Residue replacements in a minibinder against ribonuclease VapC

Target, bacterial ribonuclease VapC: MQSVLVDTSVWIDYFGGGARSAALETLIDDNLIVTNELILAELLPYLKIRRQLTVISLLETVRRLPLLIDWQDIIAMQIRCLRSGANGVGIPDLVIAQNALSGAGAIYSLDKHFQLIKRVCPRLVLFA

Starting minibinder, 63 residues: MTREEKIAEKDRLAEKAIRTGTFEARVEFVDFLLEHPEILSGKTQRLLKYQAEMLREEEARRQ

Predicted starting complex, target first:
């Protein structure tokens, strides 16, 4: 079975009751979810300010992919994005994509930037 | 325990798990929630089931 890297946008939608994250329930039930430190760094501050202690505590035990960054590959990916006209893709998106390529079966995100990244990194698998 | 008492203990254990970060504190918190799932939303119960499995796997590795 392949794991799915679930990014911040899906988690926010899930706890906010949105419809675009509905598949997350199946991934949790099947024990397929993973996260990383970058995603948690984006998500946890908002939850801590709002004192969502139970959610925070439960999220802290989600399995984490090691966030090992190959900066030369990130540079190459960004060059390919810029050459293809995908000018809005940021370095954090590329780090997350690289992490998914190396450690997960797919990425689950509501951010359209991952569709742009897939155009220059065809091996990237987008969940749903 | 009353519902109010269960919620207070849940919050205490959650804060302890966050503050200390130890396996033992996380197990204590998850075990309490498994005994009292009725105080959690369905989404949180689902995540609880996942986390309980992860802690059991970690426990097995530590033995």
């Amino acid at each position: 079975m392949q794991s799915v890297l679930v990014d911040t946008s899906v988690w926010i939608d899930y706890f906010g009751g949105g419809a675009r994250s509905a598949a997350l329930e199946t991934l949790i039930d099947d024990n397929l979810i993973v996260t990383n430190e970058l995603i948690l760094a984006e998500l946890l501050p908002y939850l801590k300010i709002r004192r969502q202690l139970t959610v925070i505590s439960l999220l802290e035990t989600v399995r984490r992919l090691p966030l090992l960054i190959d900066w030369q590959d990130i540079i190459a990916m960004q060059i390919r994005c810029l050459r293809s006209g995908a000018n809005g893709v940021g370095i954090p998106d590329l780090v997350i994509a690289q992490n998914a390529l190396s450690g997960a079966g797919a990425i689950y995100s509501l951010d359209k930037h991952f569709q742009l990244i897939k155009r220059v990194c065809p091996r990237l698998v987008l969940f749903a | 325990m009353t519902r109010e008492e269960k919620i207070a203990e849940k919050d205490r254990l959650a804060e302890k798990a966050i503050r200390t970060g130890t396996f033992e504190a996380r197990v204590e918190f998850v075990d309490f929630l498994l005994e009292h799932p009725e105080i959690l939303s369905g989404k949180t119960q689902r995540l609880l089931k996942y986390q309980a499995e992860m802690l059991r796997e970690e426990e097995a590795r530590r033995q």

The site was largely helical, with hydrophobic target residues such as W11, F15 and L58 alongside the acidic E25 and D29. From binder helix 3, L47 lay against that hydrophobic group, R46 formed salt bridges with both acids, and K43 and Y50 hydrogen-bonded to the target backbone at Y14 and R63, respectively. Binder helices 1 and 2 covered the target stretch from L53 to L58.

All structures and binding changes were computed by a model, and none was measured. Each design was made from the baseline, the best design up to that point, and compared with it. Replacements were always in the binder.

1. With I to L at position 18 and E to M at position 57, predicted binding stayed about level. Binder L18 still met target I56 and S57 but exchanged L53 for E60, while binder position 57 only grazed target N31 in either form. The similar hydrophobic side chain at position 18 seemed tolerated, but the baseline was kept.

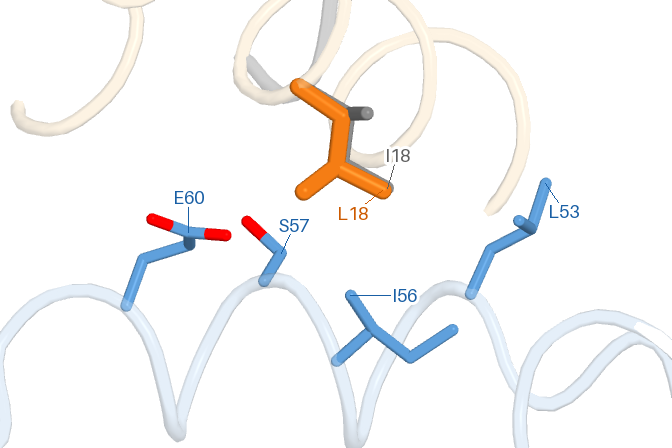
I to L at position 18 near target L53, I56, S57 and E60, with the old side chain gray, the new one orange and target residues blue. Only one of the repeated predictions is pictured each time, with dashes for its possible hydrogen bonds; only those that persist from model to model count as bonds in the text.

2. When L to N at position 40 and R to N at position 46 were made, binding was expected to be poorer. Binder L40 had only brushed target T54, whereas R46 had rested on target I28 and paired with E25 and D29. The new complex could not be placed reliably. Loss of the salt bridges was a plausible cause, though not isolated.

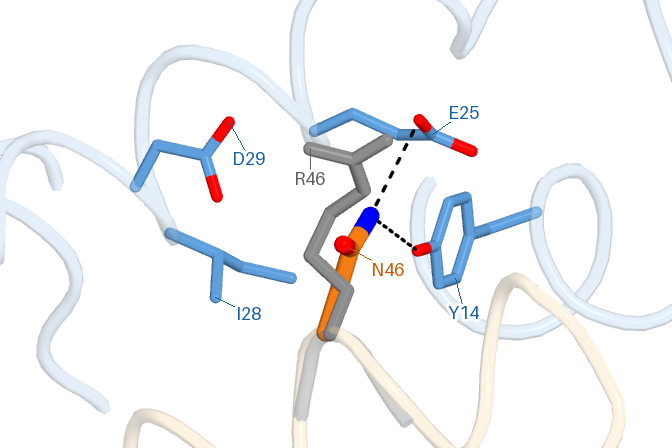
R to N at position 46, with target E25, I28 and D29.

3. The change from L to F at position 47 decreased predicted affinity. Binder L47 had nestled against target W11, F15 and L58, and no dependable arrangement emerged for F47. The rigid ring may have fitted this patch less well than branched leucine.

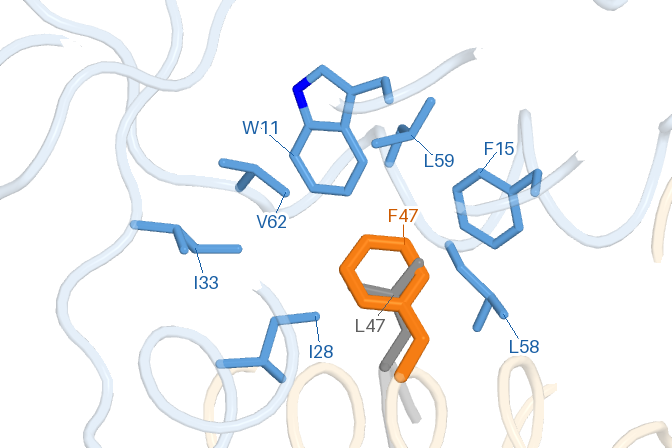
L to F at position 47, with target W11, F15 and L58.

4. For L to F at position 47 combined with A to K at position 60, modelled binding went down. Binder A60 had made no consistent target contact, and the complex was again uncertain. Lysine evidently did not rescue the phenylalanine replacement.

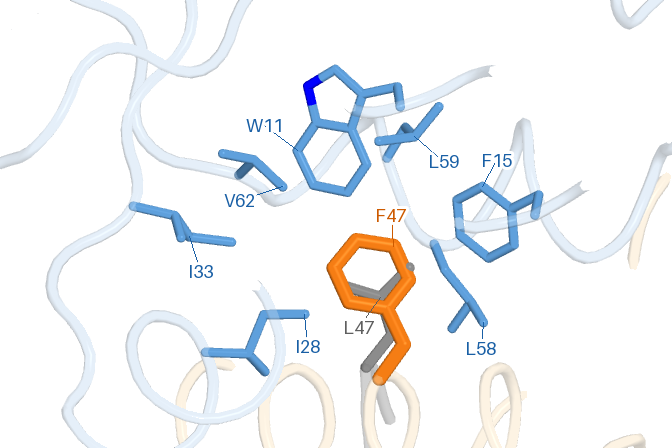
L to F at position 47, with target W11, F15, L58 and L59.

5. Once T to V at position 44 was made, binding was predicted to be better. Binder T44 had lightly touched target T54 and L58, and V44 added an equally faint contact with target V55. Exchanging a hydroxyl for a methyl probably suited these mostly nonpolar surroundings. This design became the baseline.

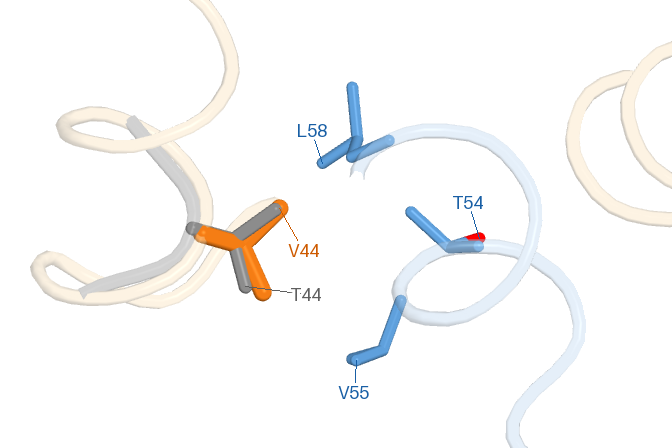
T to V at position 44, with target T54, V55 and L58.

6. Together, K to R at position 43 and L to F at position 48 lowered computed affinity. Binder R43 stayed on target Y14 and added a hydrogen bond to the G18 backbone and a salt bridge with E25. Binder F48 pressed against target L58, which L48 had scarcely reached. These added contacts did not explain the decline.

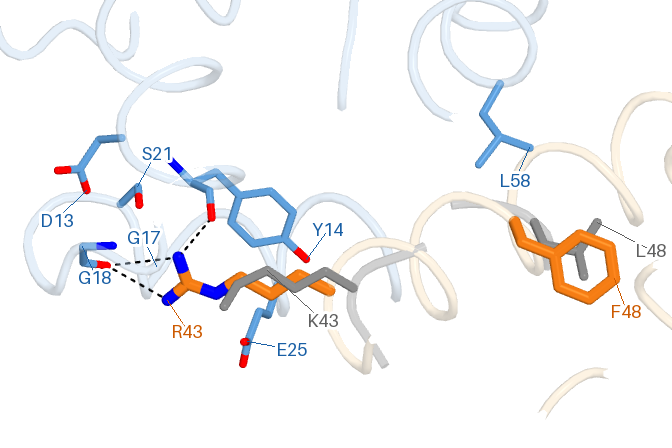
K to R at position 43 and L to F at position 48, with target Y14, G18, E25 and L58.

7. With K to R at position 43 alone, predicted binding stayed put, as did the baseline. Arginine again reached target G18 and E25, perhaps offset by lost contacts between binder L47 and target W11 and between binder Y50 and target R63. The comparison implicated F48, alone or together with R43, in the preceding decline.

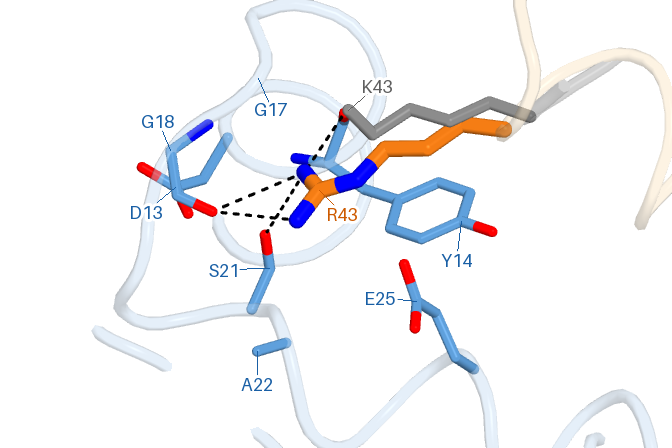
K to R at position 43, with target Y14, G18, S21 and E25.

8. After R to K at position 26, binding was expected to be comparable. Binder R26 had skimmed target E60 and T61, whereas K26 settled against T61. Either positive side chain appeared acceptable, and the baseline was unchanged.

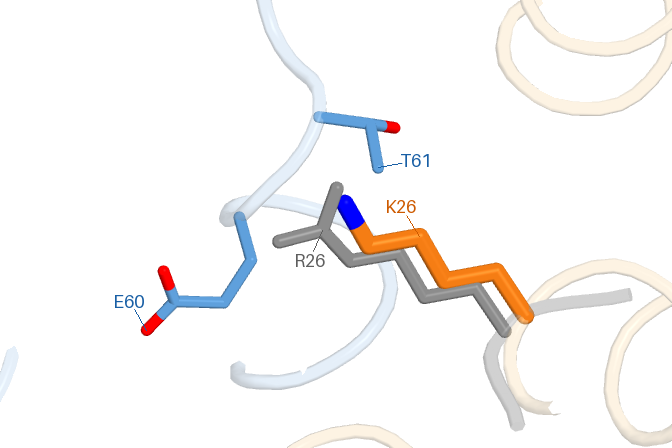
R to K at position 26, with target E60 and T61.

9. The pairing of E to M at position 15 with Y to F at position 50 reduced predicted affinity. Binder M15 made closer contact with target L53, but F50, lacking the hydroxyl, lost the hydrogen bond to the target R63 backbone and the contact with I33. Those losses may have dominated, although the replacements were not tested separately.

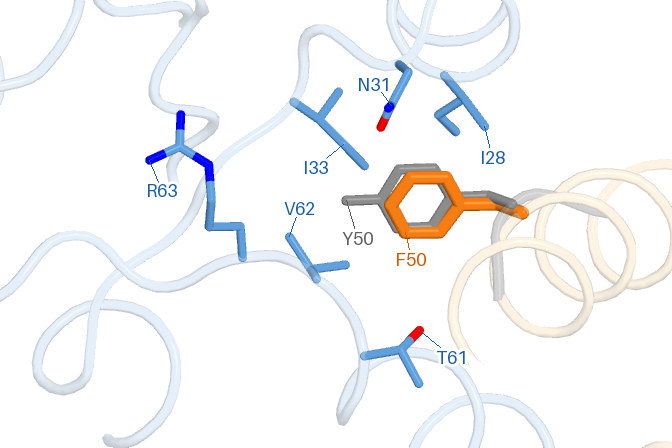
Y to F at position 50, with target N31, I33, V62 and R63.

10. For R to E at position 26, computed binding went down. Binder E26 gained a hydrogen bond to target S57 and leaned on T61, but put a negative charge where arginine had approached target E60. Repulsion would account for both this result and the tolerance of lysine.

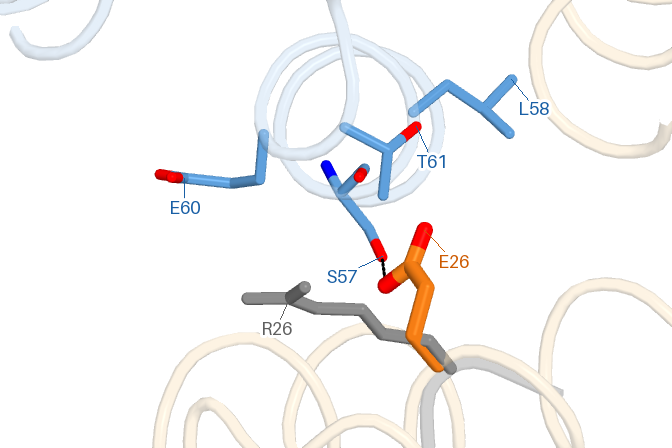
R to E at position 26, with target S57, E60 and T61.

11. When R to K at position 26 and Q to A at position 51 were made, binding was predicted to be far better. Binder K26 only grazed target E60. Binder A51 kept target T61 but gave up glutamine's contacts with L58 and the S57 backbone. Binder L47 shifted from target W11 and F15 to L59, while binder L48 and M54 gained target L58 and T61, respectively. Since K26 alone had been neutral, alanine probably drove the gain, perhaps by letting helix 3 sit closer. Both replacements joined V44 in the baseline.

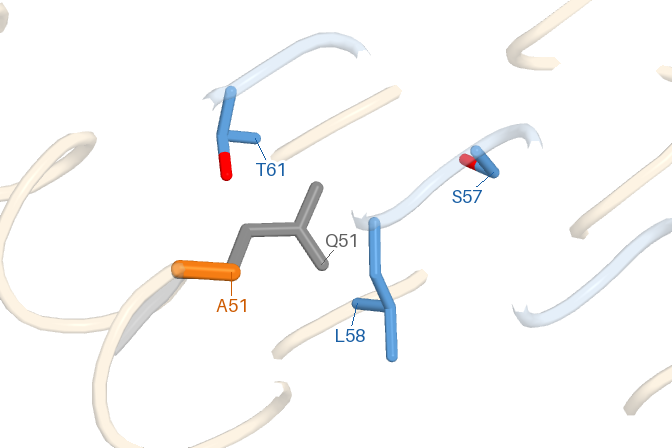
Q to A at position 51, with target S57, L58 and T61.

12. Combining A to L at position 14 with K to I at position 43 sharply decreased modelled affinity. Binder I43 touched target Y14 and F15 but lacked lysine's hydrogen bond to the Y14 backbone. Binder L14 remained on target L53, while binder I18 lost target L53 and I56. The missing bond, crowding along helix 1, or both could have been responsible.

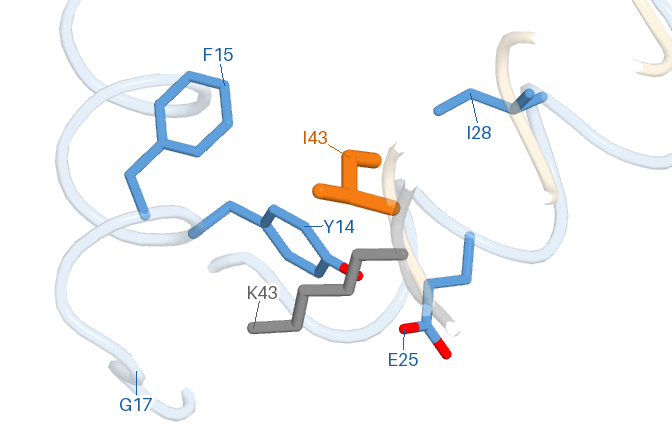
K to I at position 43, with target Y14 and F15.

13. With K to L at position 10 and K to P at position 43, predicted binding fell steeply. Binder L10 touched target T54 without lysine's hydrogen bond. Binder P43 still met target Y14 and bonded to it through the main chain, but had no side-chain donor. Losing either amine, or disturbing helix 3 with proline, may have contributed.

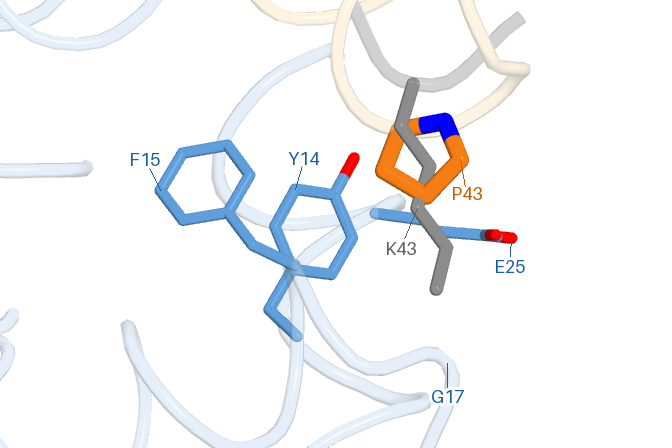
K to P at position 43, with target Y14, F15 and E25.

14. After V to D at position 44, binding was expected to be poorer. Both residues lightly touched target T54, V55 and L58. Binder L47, however, moved from target L59 to W11, F15 and I28, and binder L48 left target L58. A charge probably suited this nonpolar spot poorly, consistent with valine's advantage over threonine.

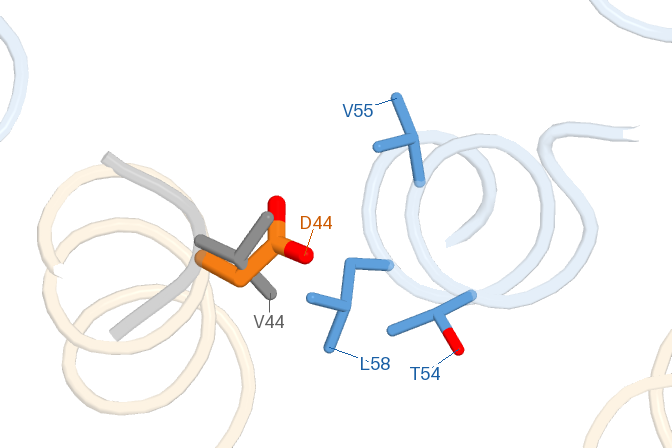
V to D at position 44, with target T54, V55 and L58.

15. Together, A to V at position 17 and L to S at position 47 greatly reduced computed affinity. Binder A17 had hardly reached target S57, whereas L47 had rested on target L58 and L59. The new geometry was unreliable. Small, polar serine plausibly sacrificed hydrophobic packing, though a contribution from V17 could not be excluded.

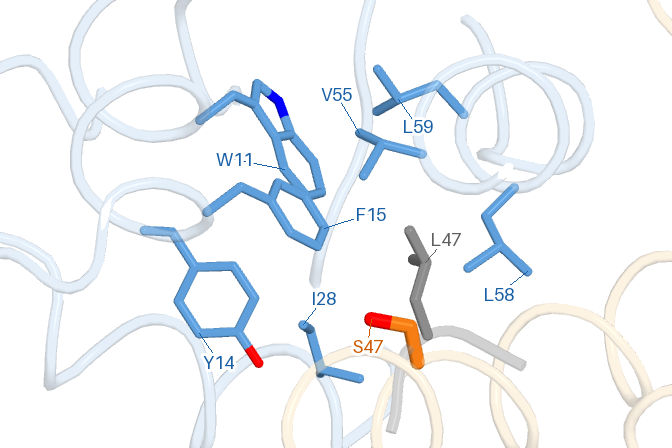
L to S at position 47, with target W11, F15, L58 and L59.

16. For L to Y at position 47, predicted binding dropped markedly. Binder Y47 kept target L58 and L59 and added W11, V62 and a hydrogen bond to the L58 backbone. However, binder R46 lost target I28, and binder L48 lost target L58. The bulky ring may have displaced its neighbors, in keeping with the phenylalanine result.

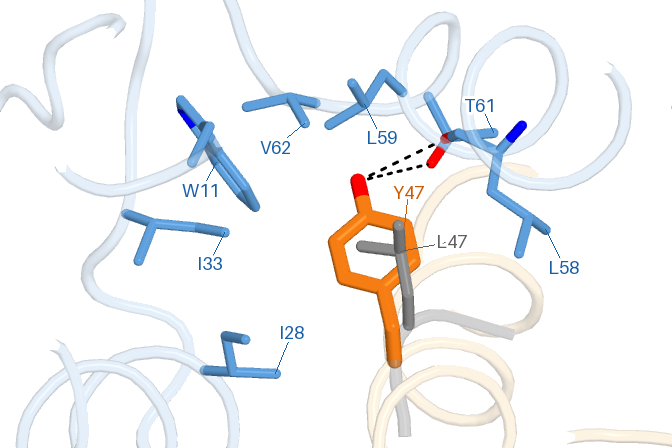
L to Y at position 47, with target W11, L58, L59 and V62.

Design 11 was the best overall, with a confidently modelled interface and far better predicted binding than the start. It carried R to K at position 26, T to V at position 44 and Q to A at position 51.

Final sequence: MTREEKIAEKDRLAEKAIRTGTFEAKVEFVDFLLEHPEILSGKVQRLLKYAAEMLREEEARRQ

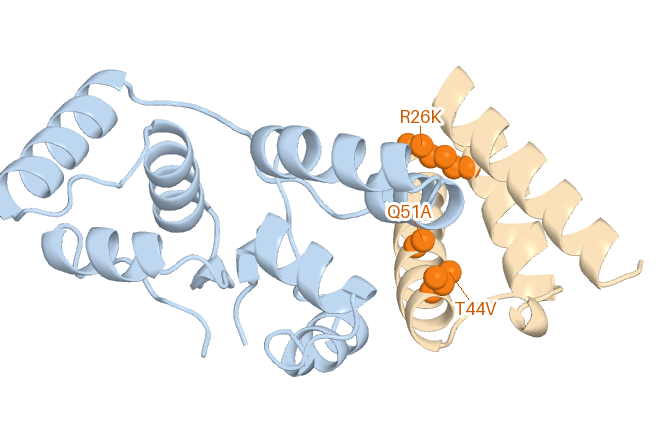
The final complex, with the target pale blue, the binder pale orange and side chains differing from the start as orange spheres.

Overall, the predictions favored a compact nonpolar face on binder helix 3: leucine at position 47 against target L58 and L59, leucine at 48, valine at 44, and a small alanine at 51 against target T61. Binder M54 and L55 also covered target T61, while binder K10, A14, I18, F29 and L33 lined the target from L53 to L58.

Around this face, they favored keeping binder R46 opposite target E25 and D29, and hydrogen-bond donors for the target backbone at binder positions 43 (lysine or arginine) and 50 (tyrosine), although these groups were removed only in paired replacements. They disfavored aromatic rings at binder position 47 and probably 48, acids at 26 and 44, and probably a small polar residue at 47. Side-chain fit appeared to matter more than added contacts.